# Side-chain edits in a minibinder against Bacillus stage 0 sporulation protein B

The target is stage 0 sporulation protein B (sporulation initiation phosphotransferase) from Bacillus.

Target sequence: MKEPKNVVEILRHARHDWLNQLQLIKGNLDLGKTNRAKEIIDEIIIDARNESNLSNLGLDDFSSLLLTCNWMQHFFRLEYEVLVTKGTFPLEDQEITAWMNKLFLYLEDSFDPKAENHVFISIEVATEWTRLLFEVRGEFLPNSNIVTYIHKHPLKNGTVDLIEEMEGELAFAIMISE

Starting binder sequence: MRRYRRLKRLLRKLMSFLMYLAMKTKDPSKKKYYFSSYLKVRRLYRKLERKYAGDDFFDDFFV

Modelled complex:
């Protein structure tokens, strides 16, 4: 199934993830690697907090896109965080979902499929602004130009004013205002 | 243990200040400096959060 839309299919994927996490914890404990097992638990706790904050944005399709991203066998792994200080996300669900999906498709085409590629997204929602921070790491195919893509495909009410390129990494921030 | 929470708060304040400066500054060189500094502080904040995430969760949960 291209997109798991029903509850049984979603729970099947979630159960698979839970069992994998538990086996990883048990495996490290069986090997006497208690500190590593604790680190894995701490990472699960961070993921759960971020999942709760994402769900509480009230953006069902957007939340589904991010929550299922790593189920989709992309050439990159997604990590995200959601920081809500005060206020509500300023774009409609369909708008941010469509924009992000197109970005993911472009990134999929831009990464070397044999490399370990990562996308990190930080979503910060405040009263007067919302910030999307992206950290894109990995090996890019020669004909890709992520900076040009970002400028040509603006997010509604968003501005890209902060871009930093580093060794094997691109970071940029999009500020969304009303 | 409680010292890491104080450090986390200070780093968040520093991150907020650096992002504010990056957004407000018109000089391209200073803008890049502030944003790059923000990213460096942010990476330190994430390392700290990951190392002590369990401590924060259980304290918040049982308060």
């Amino acid at each position: 199934m291209k997109e798991p839309k029903n509850v049984v299919e979603i729970l099947r994927h979630a159960r698979h993830d839970w069992l994998n996490q538990l086996q990883l914890i048990k495996g490290n404990l069986d090997l006497g690697k208690t500190n590593r097992a604790k680190e894995i638990i701490d990472e699960i706790i961070i993921d759960a907090r971020n999942e709760s904050n994402l769900s509480n944005l009230g953006l069902d399709d957007f939340s589904s896109l991010l929550l299922t991203c790593n189920w989709m066998q992309h050439f990159f792994r997604l990590e995200y965080e959601v920081l809500v200080t005060k206020g509500t996300f300023p774009l409609e669900d369909q708008e941010i979902t469509a924009w992000m999906n197109k970005l993911f498709l472009y990134l999929e085409d831009s990464f070397d499929p044999k490399a370990e590629n990562h996308v990190f997204i930080s979503i910060e929602v405040a009263t007067e602004w919302t910030r999307l921070l992206f950290e894109v790491r990995g090996e890019f195919l020669p004909n890709s130009n992520i900076v040009t893509y970002i400028h040509k495909h603006p997010l509604k009410n968003g501005t890209v004013d902060l871009i930093e390129e580093m060794e094997g990494e691109l970071a940029f921030a999009i500020m969304i205002s009303e | 243990m409680r010292r890491y929470r104080r450090l986390k708060r200070l780093l968040r304040k520093l991150m907020s200040f650096l992002m504010y400066l990056a957004m407000k500054t018109k000089d391209p060189s200073k803008k890049k400096y502030y944003f790059s500094s923000y990213l460096k502080v942010r990476r330190l904040y994430r390392k700290l959060e990951r190392k002590y995430a369990g401590d924060d969760f259980f304290d918040d949960f049982f308060v």

All structures and binding outcomes here are computational predictions, and none has been measured.

## Round 1: E49R and G54I

Binder E49, in helix 2, rests against target I46 and forms a salt bridge with target R49, but also lies near the like charge of target E81. Binder G54, in helix 3, makes a backbone hydrogen bond to target D42.

The variant is far superior to the starting design by the score and becomes the incumbent, with both edits carried forward. Binder R49 stays against target I46, and I54 packs on target I45. The pose shifts, giving helix 1 hydrogen bonds to target T85, E124 and R131. Relief of charge repulsion and added hydrophobic contact are both plausible causes, and the round cannot separate them.

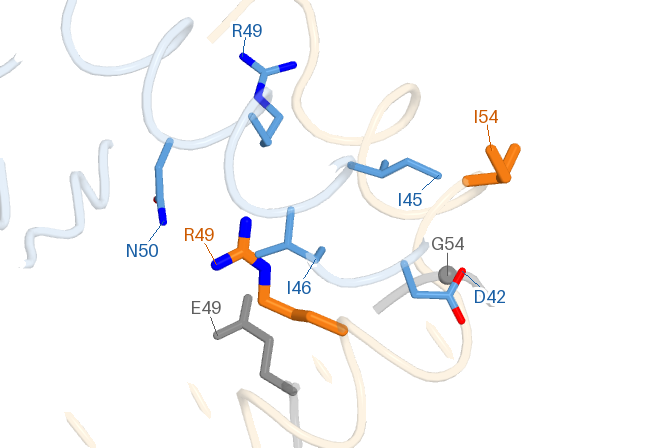
E49R and G54I beside target D42, I45, I46, R49 and N50, with old side chains in gray, new ones in orange and target residues in blue. Each close-up shows one of several predicted models, with close polar atoms joined by dashes; only those that persist from model to model count as bonds in the text.

## Round 2: K31P and R46Q

Both positions lie in binder helix 2. K31 pairs with target D161 and touches target I163, while R46 pairs with target E81.

By the score, the result is far inferior to the incumbent, and no reliable binding arrangement is predicted. Two positive charges facing acidic residues are removed, and proline may also disturb the helix, so either edit could be responsible.

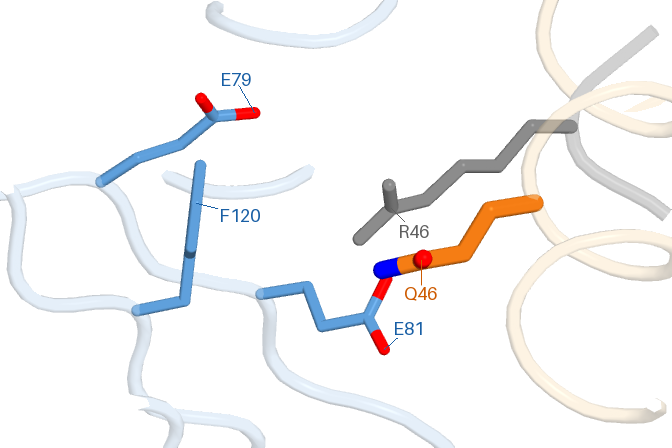
R46Q with target E79, E81 and F120.

## Round 3: R12Y and D60A

R12, in binder helix 1, lies on target L83 and hydrogen-bonds to target T85 and the backbone of V84. D60, in helix 3, contacts target R49.

This pair is also far inferior by the score. Y12 packs against target T85 and E124 and hydrogen-bonds to the latter, while A60 only grazes target R49. The binder moves, and its S16 loses hydrogen bonds to target E124 and R131. The tyrosine may compensate poorly for these polar contacts, and removing an acid beside a target arginine may add to the cost.

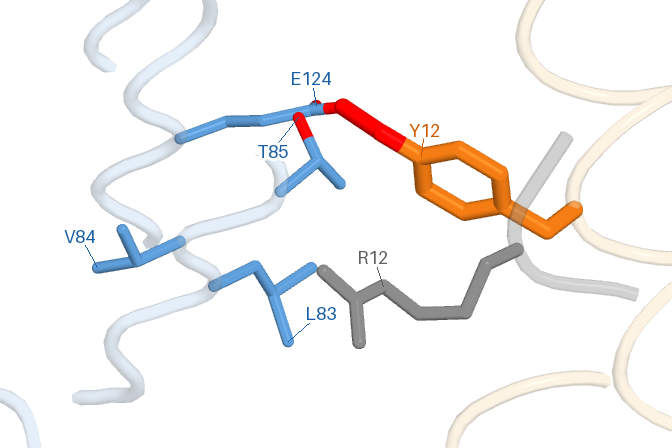
R12Y with target L83, V84, T85 and E124.

## Round 4: A22W and Y45M

A22, in binder helix 1, makes only faint contact with target D161 and I163. Y45, in helix 2, covers target L83.

The incumbent is far superior by the score, and the variant cannot be placed on the target with confidence. Tryptophan may be too large for the space at position 22, or methionine may be a poor substitute for the ring on target L83.

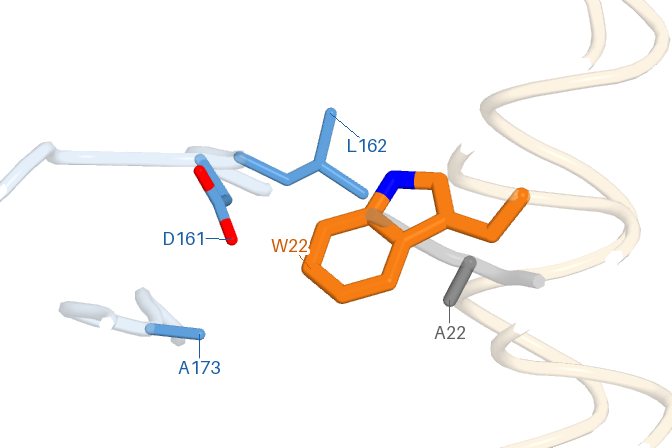
A22W with target D161, L162 and A173.

## Round 5: A22Y and I54M

Binder A22, at the edge of target D161 and I163, again becomes aromatic. Binder I54, which sits against target I45, becomes a more flexible methionine.

The score marks the variant as far inferior, again without a dependable pose. Two similar results suggest that position 22 has little room for a ring, although neither round tests that edit alone.

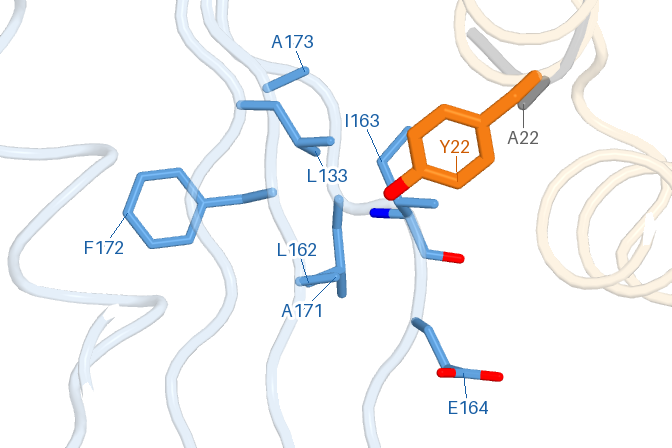
A22Y, with the variant laid onto the earlier design's pose, near target L133, L162, I163, E164 and A173.

## Round 6: R42M and R46A

These arginines lie one turn apart in binder helix 2. R42 packs against target F120 and pairs with target E135, and R46 pairs with target E81.

Replacing both gives a design that is far inferior by the score and has no well-defined position on the target. Methionine keeps a long nonpolar chain, but neither new residue can form a salt bridge. The acidic target strands probably favor positive charge here.

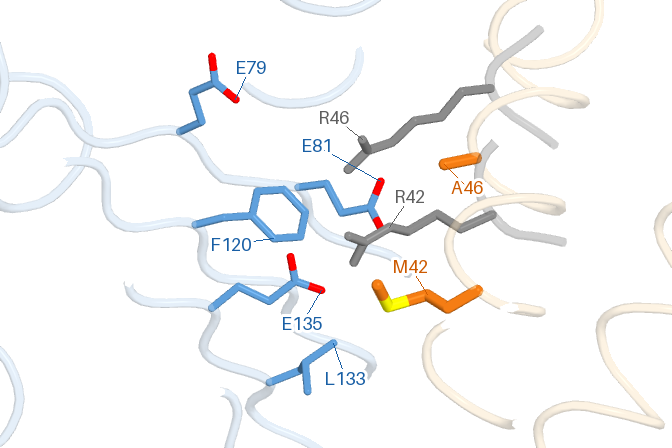
R42M and R46A with target E79, E81, F120, L133 and E135.

## Round 7: R49E and A53D

Binder R49, which contacts target I46, reverts to glutamate. A53, in helix 3, is tucked against target D42, I45 and I46.

The variant proves far inferior by the score, and its placement is uncertain. The edits would put acids near target E81 and D42, making repulsion a likely cause. The starting design holds a pose with E49, so that residue alone need not prevent one.

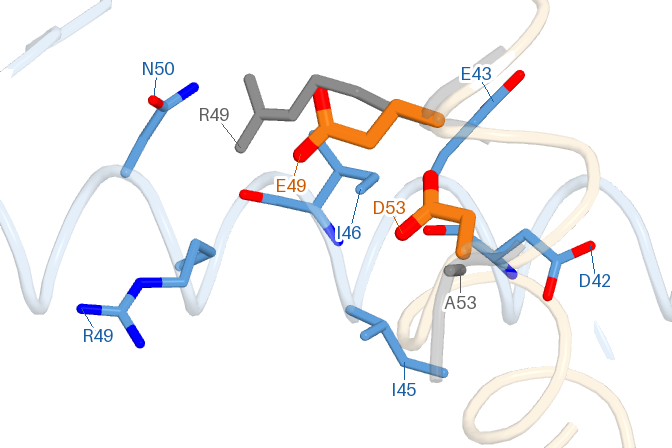
A53D and R49E, with the variant laid onto the earlier design's pose, near target D42, I45, I46, R49 and N50.

## Round 8: K32R and A53K

K32, in binder helix 2, just reaches target E164. Binder A53 fills the small space beside target D42, I45 and I46.

By the score this design is far inferior, and the prediction yields no trustworthy pose. K32R is conservative and peripheral, which makes A53K the likelier cause. Variants with either charge at position 53 fare badly, suggesting that the site prefers a small nonpolar residue.

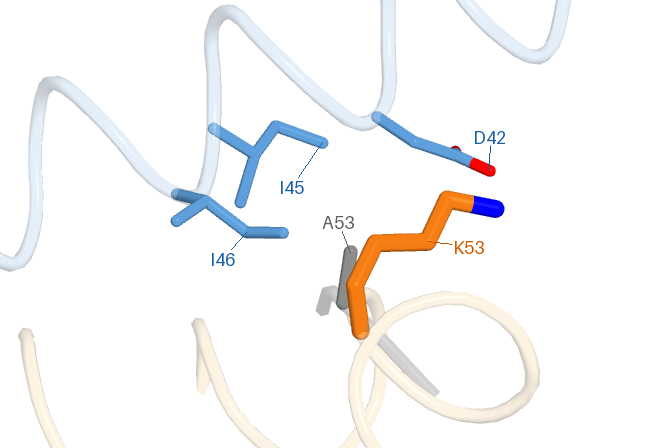
A53K with target D42, I45 and I46.

## Round 9: M15W and M19Y

Both methionines belong to binder helix 1. M15 scarcely contacts target L83, whereas M19 lies across target R131, L133 and I163.

The variant is superior by the score and becomes the incumbent, retaining both edits. W15 packs on target L83 and hydrogen-bonds to target E124. Y19 spans target R131, D161, A173 and M175 and hydrogen-bonds to D161. The pose shifts, bringing binder Y38 and L39 onto target I163, while binder R12 and S16 give up hydrogen bonds. Each new ring combines a broad nonpolar face with a hydrogen-bond donor, which probably suits this mixed hydrophobic and acidic surface. Their separate contributions are unknown.

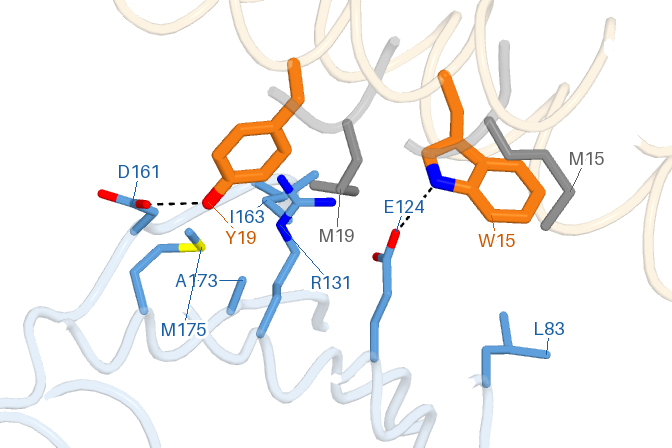
M19Y and M15W with target L83, E124, R131, D161, A173 and M175.

## Round 10: R9K and Y52N

Neither R9, in binder helix 1, nor Y52, in the loop before helix 3, has a persistent contact with the target.

The new incumbent is superior to this variant by the score. K9 remains uninvolved, and N52 brushes target D42. Nearby, binder R49 loses a hydrogen bond to target N50, and binder D56 leaves target I46. An indirect effect through the loop is possible, but the edited residues' own contacts do not explain the result.

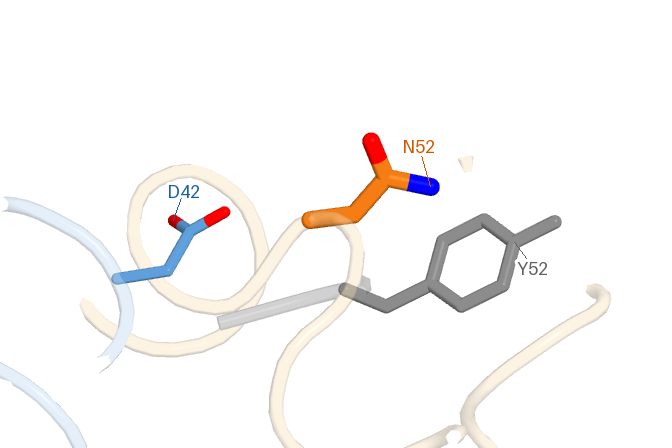
Y52N with target D42.

## Round 11: L14Q and A53P

L14, in binder helix 1, makes no consistent target contact. Binder A53 sits against target D42, I45 and I46.

The edited design is inferior by the score. Q14 stays off the target and P53 keeps the alanine's partners, but binder R49 no longer packs on target I46. Proline may alter the local backbone, or glutamine may weaken the binder's own packing.

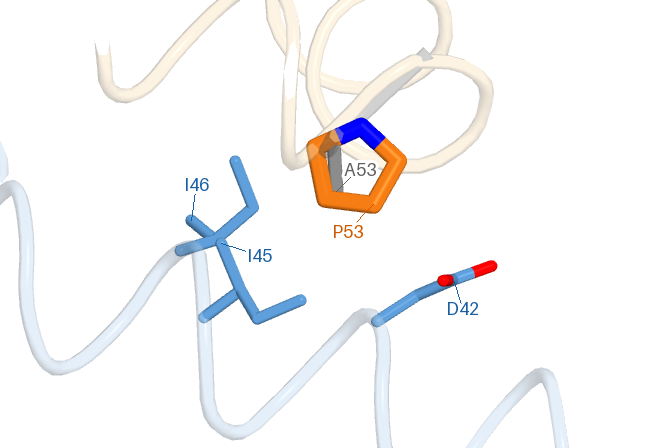
A53P with target D42, I45 and I46.

## Round 12: S36K and A53P

S36, in binder helix 2, is in marginal contact with target E164. Its edit accompanies the same proline at position 53, beside target D42, I45 and I46.

Again the score places the variant as inferior. K36 forms no salt bridge with target E164, so the added charge appears to contribute little. P53 retains its neighbors, while binder D56 moves off target I46 and packs on target R49, consistent with a small disturbance of helix 3.

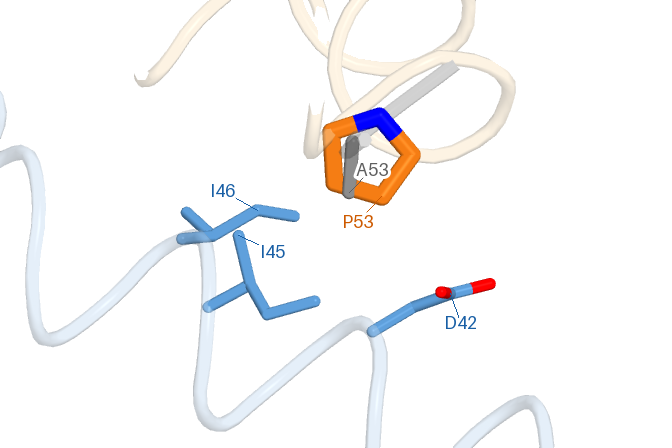
A53P against target D42, I45 and I46.

## Round 13: A53P and F57I

Both edits fall in binder helix 3, where A53 meets target D42, I45 and I46 and F57 rests on target I45.

This combination is inferior by the score. The new side chains keep the same partners, but binder I54 loses target I45 and binder R49 loses its hydrogen bond to target N50. A53P is common to three inferior variants, which suggests, without isolating the effect, that its rigid backbone fits less well than alanine's.

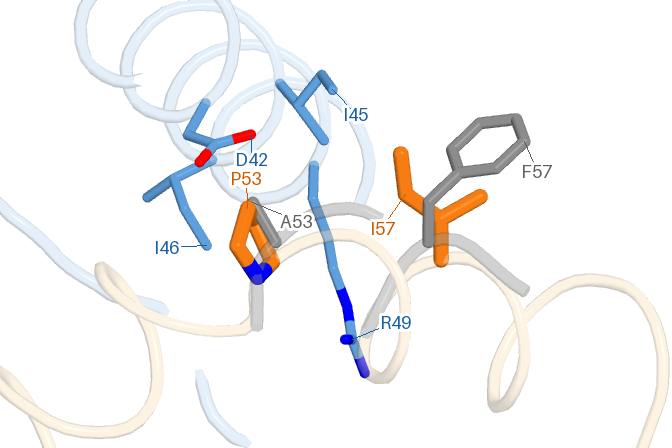
A53P and F57I with target D42, I45, I46 and R49.

## Round 14: F35M and Y45I

Two aromatic residues of binder helix 2 are replaced. F35 lies on target I163, and Y45 on target L83.

The outcome is far inferior by the score. M35 contacts target D161 and I163, but I45 of the binder has no lasting contact. Binder A53 and I54 also part from target I45. The shorter, branched side chain probably cannot reach target L83, and Round 4 agrees with a preference for tyrosine there, though F35M may share the cost.

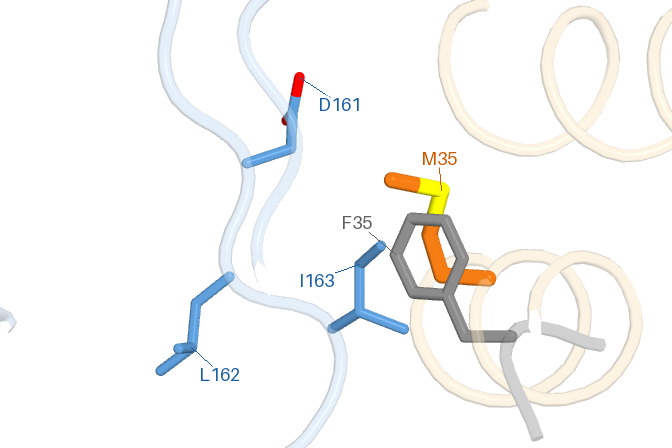
F35M with target D161, L162 and I163.

## Round 15: F35W and R46H

Binder F35 contacts target I163. In this incumbent, binder R46 packs against target F120 and forms a salt bridge with target E135.

By the score, the variant is far inferior. W35 adds contact with target L133 and a hydrogen bond to target E164, but binder Y38 loses target I163 and binder Y19 loses packing on target D161 and A173. H46 makes only a hydrogen bond to target E81. The larger ring may displace its neighbors, and the shorter, mostly neutral histidine probably cannot stand in for arginine.

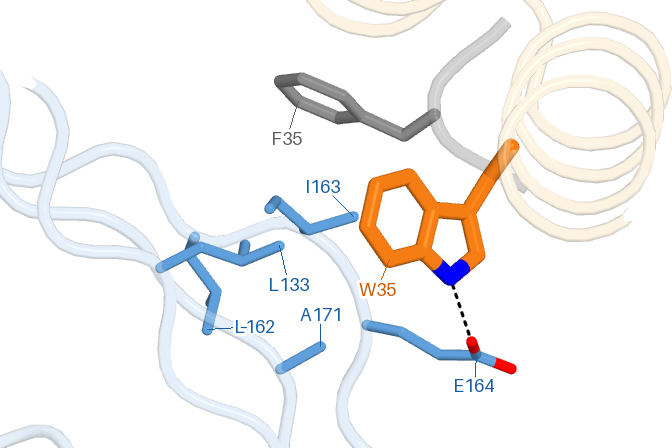
F35W with target L133, L162, I163, E164 and A171.

## Round 16: R43V and F57Y

R43, in binder helix 2, pairs with target E135. F57, in helix 3, packs against target I45.

The variant is about level with the incumbent by the score, and neither edit is kept. V43 has no regular target contact. Y57 touches target I45, A48 and R49 and makes a backbone hydrogen bond with the last, while binder D60 loses its salt bridge to that arginine. Gains and losses may cancel, or R43 may matter little because binder R46 also serves target E135.

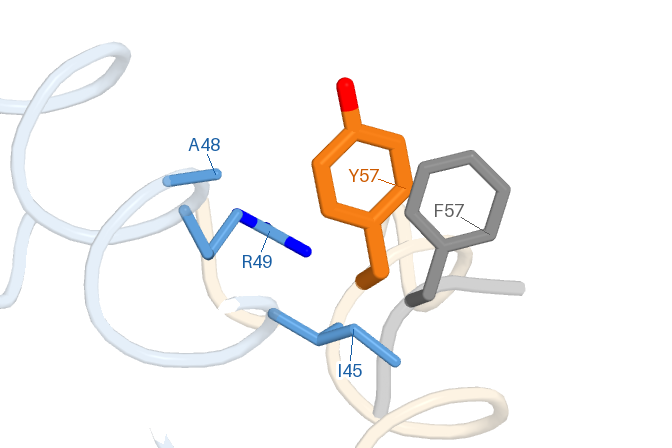
F57Y with target I45, A48 and R49.

## The resulting design

The best design is the Round 9 variant, carrying M15W, M19Y, E49R and G54I. It is far superior to the start by the score, and its interface is predicted with confidence.

Final binder sequence: MRRYRRLKRLLRKLWSFLYYLAMKTKDPSKKKYYFSSYLKVRRLYRKLRRKYAIDDFFDDFFV

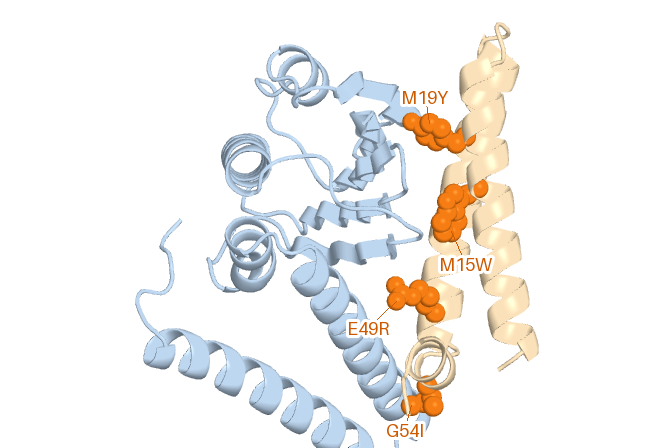
The final complex, with the target in pale blue, the binder in pale orange and the side chains that differ from the start as orange spheres.

## What the predictions favor

On the target's strands, the predictions favor aromatic residues that both pack and donate hydrogen bonds: binder W15 at target L83 and E124, and binder Y19 at target D161, A173 and M175. Binder Y45 also covers target L83, while binder F35, Y38 and L39 gather around target I163.

The acidic patch of target E79, E81, E124 and E135 favors arginines at binder positions 42, 46, 49 and 50. Every variant lacking R46 is far inferior, whereas R43 appears more replaceable. On the target's helix, small A53 and hydrophobic I54 and F57 of the binder meet target I45, and binder D56 and D60 pair with target R49.

The predictions disfavor large rings at binder position 22, charge or proline at 53, loss of the arginines at 42, 46 and 49, and replacement of F35 or Y45. Because every round combines two edits, these preferences for individual positions remain inferences.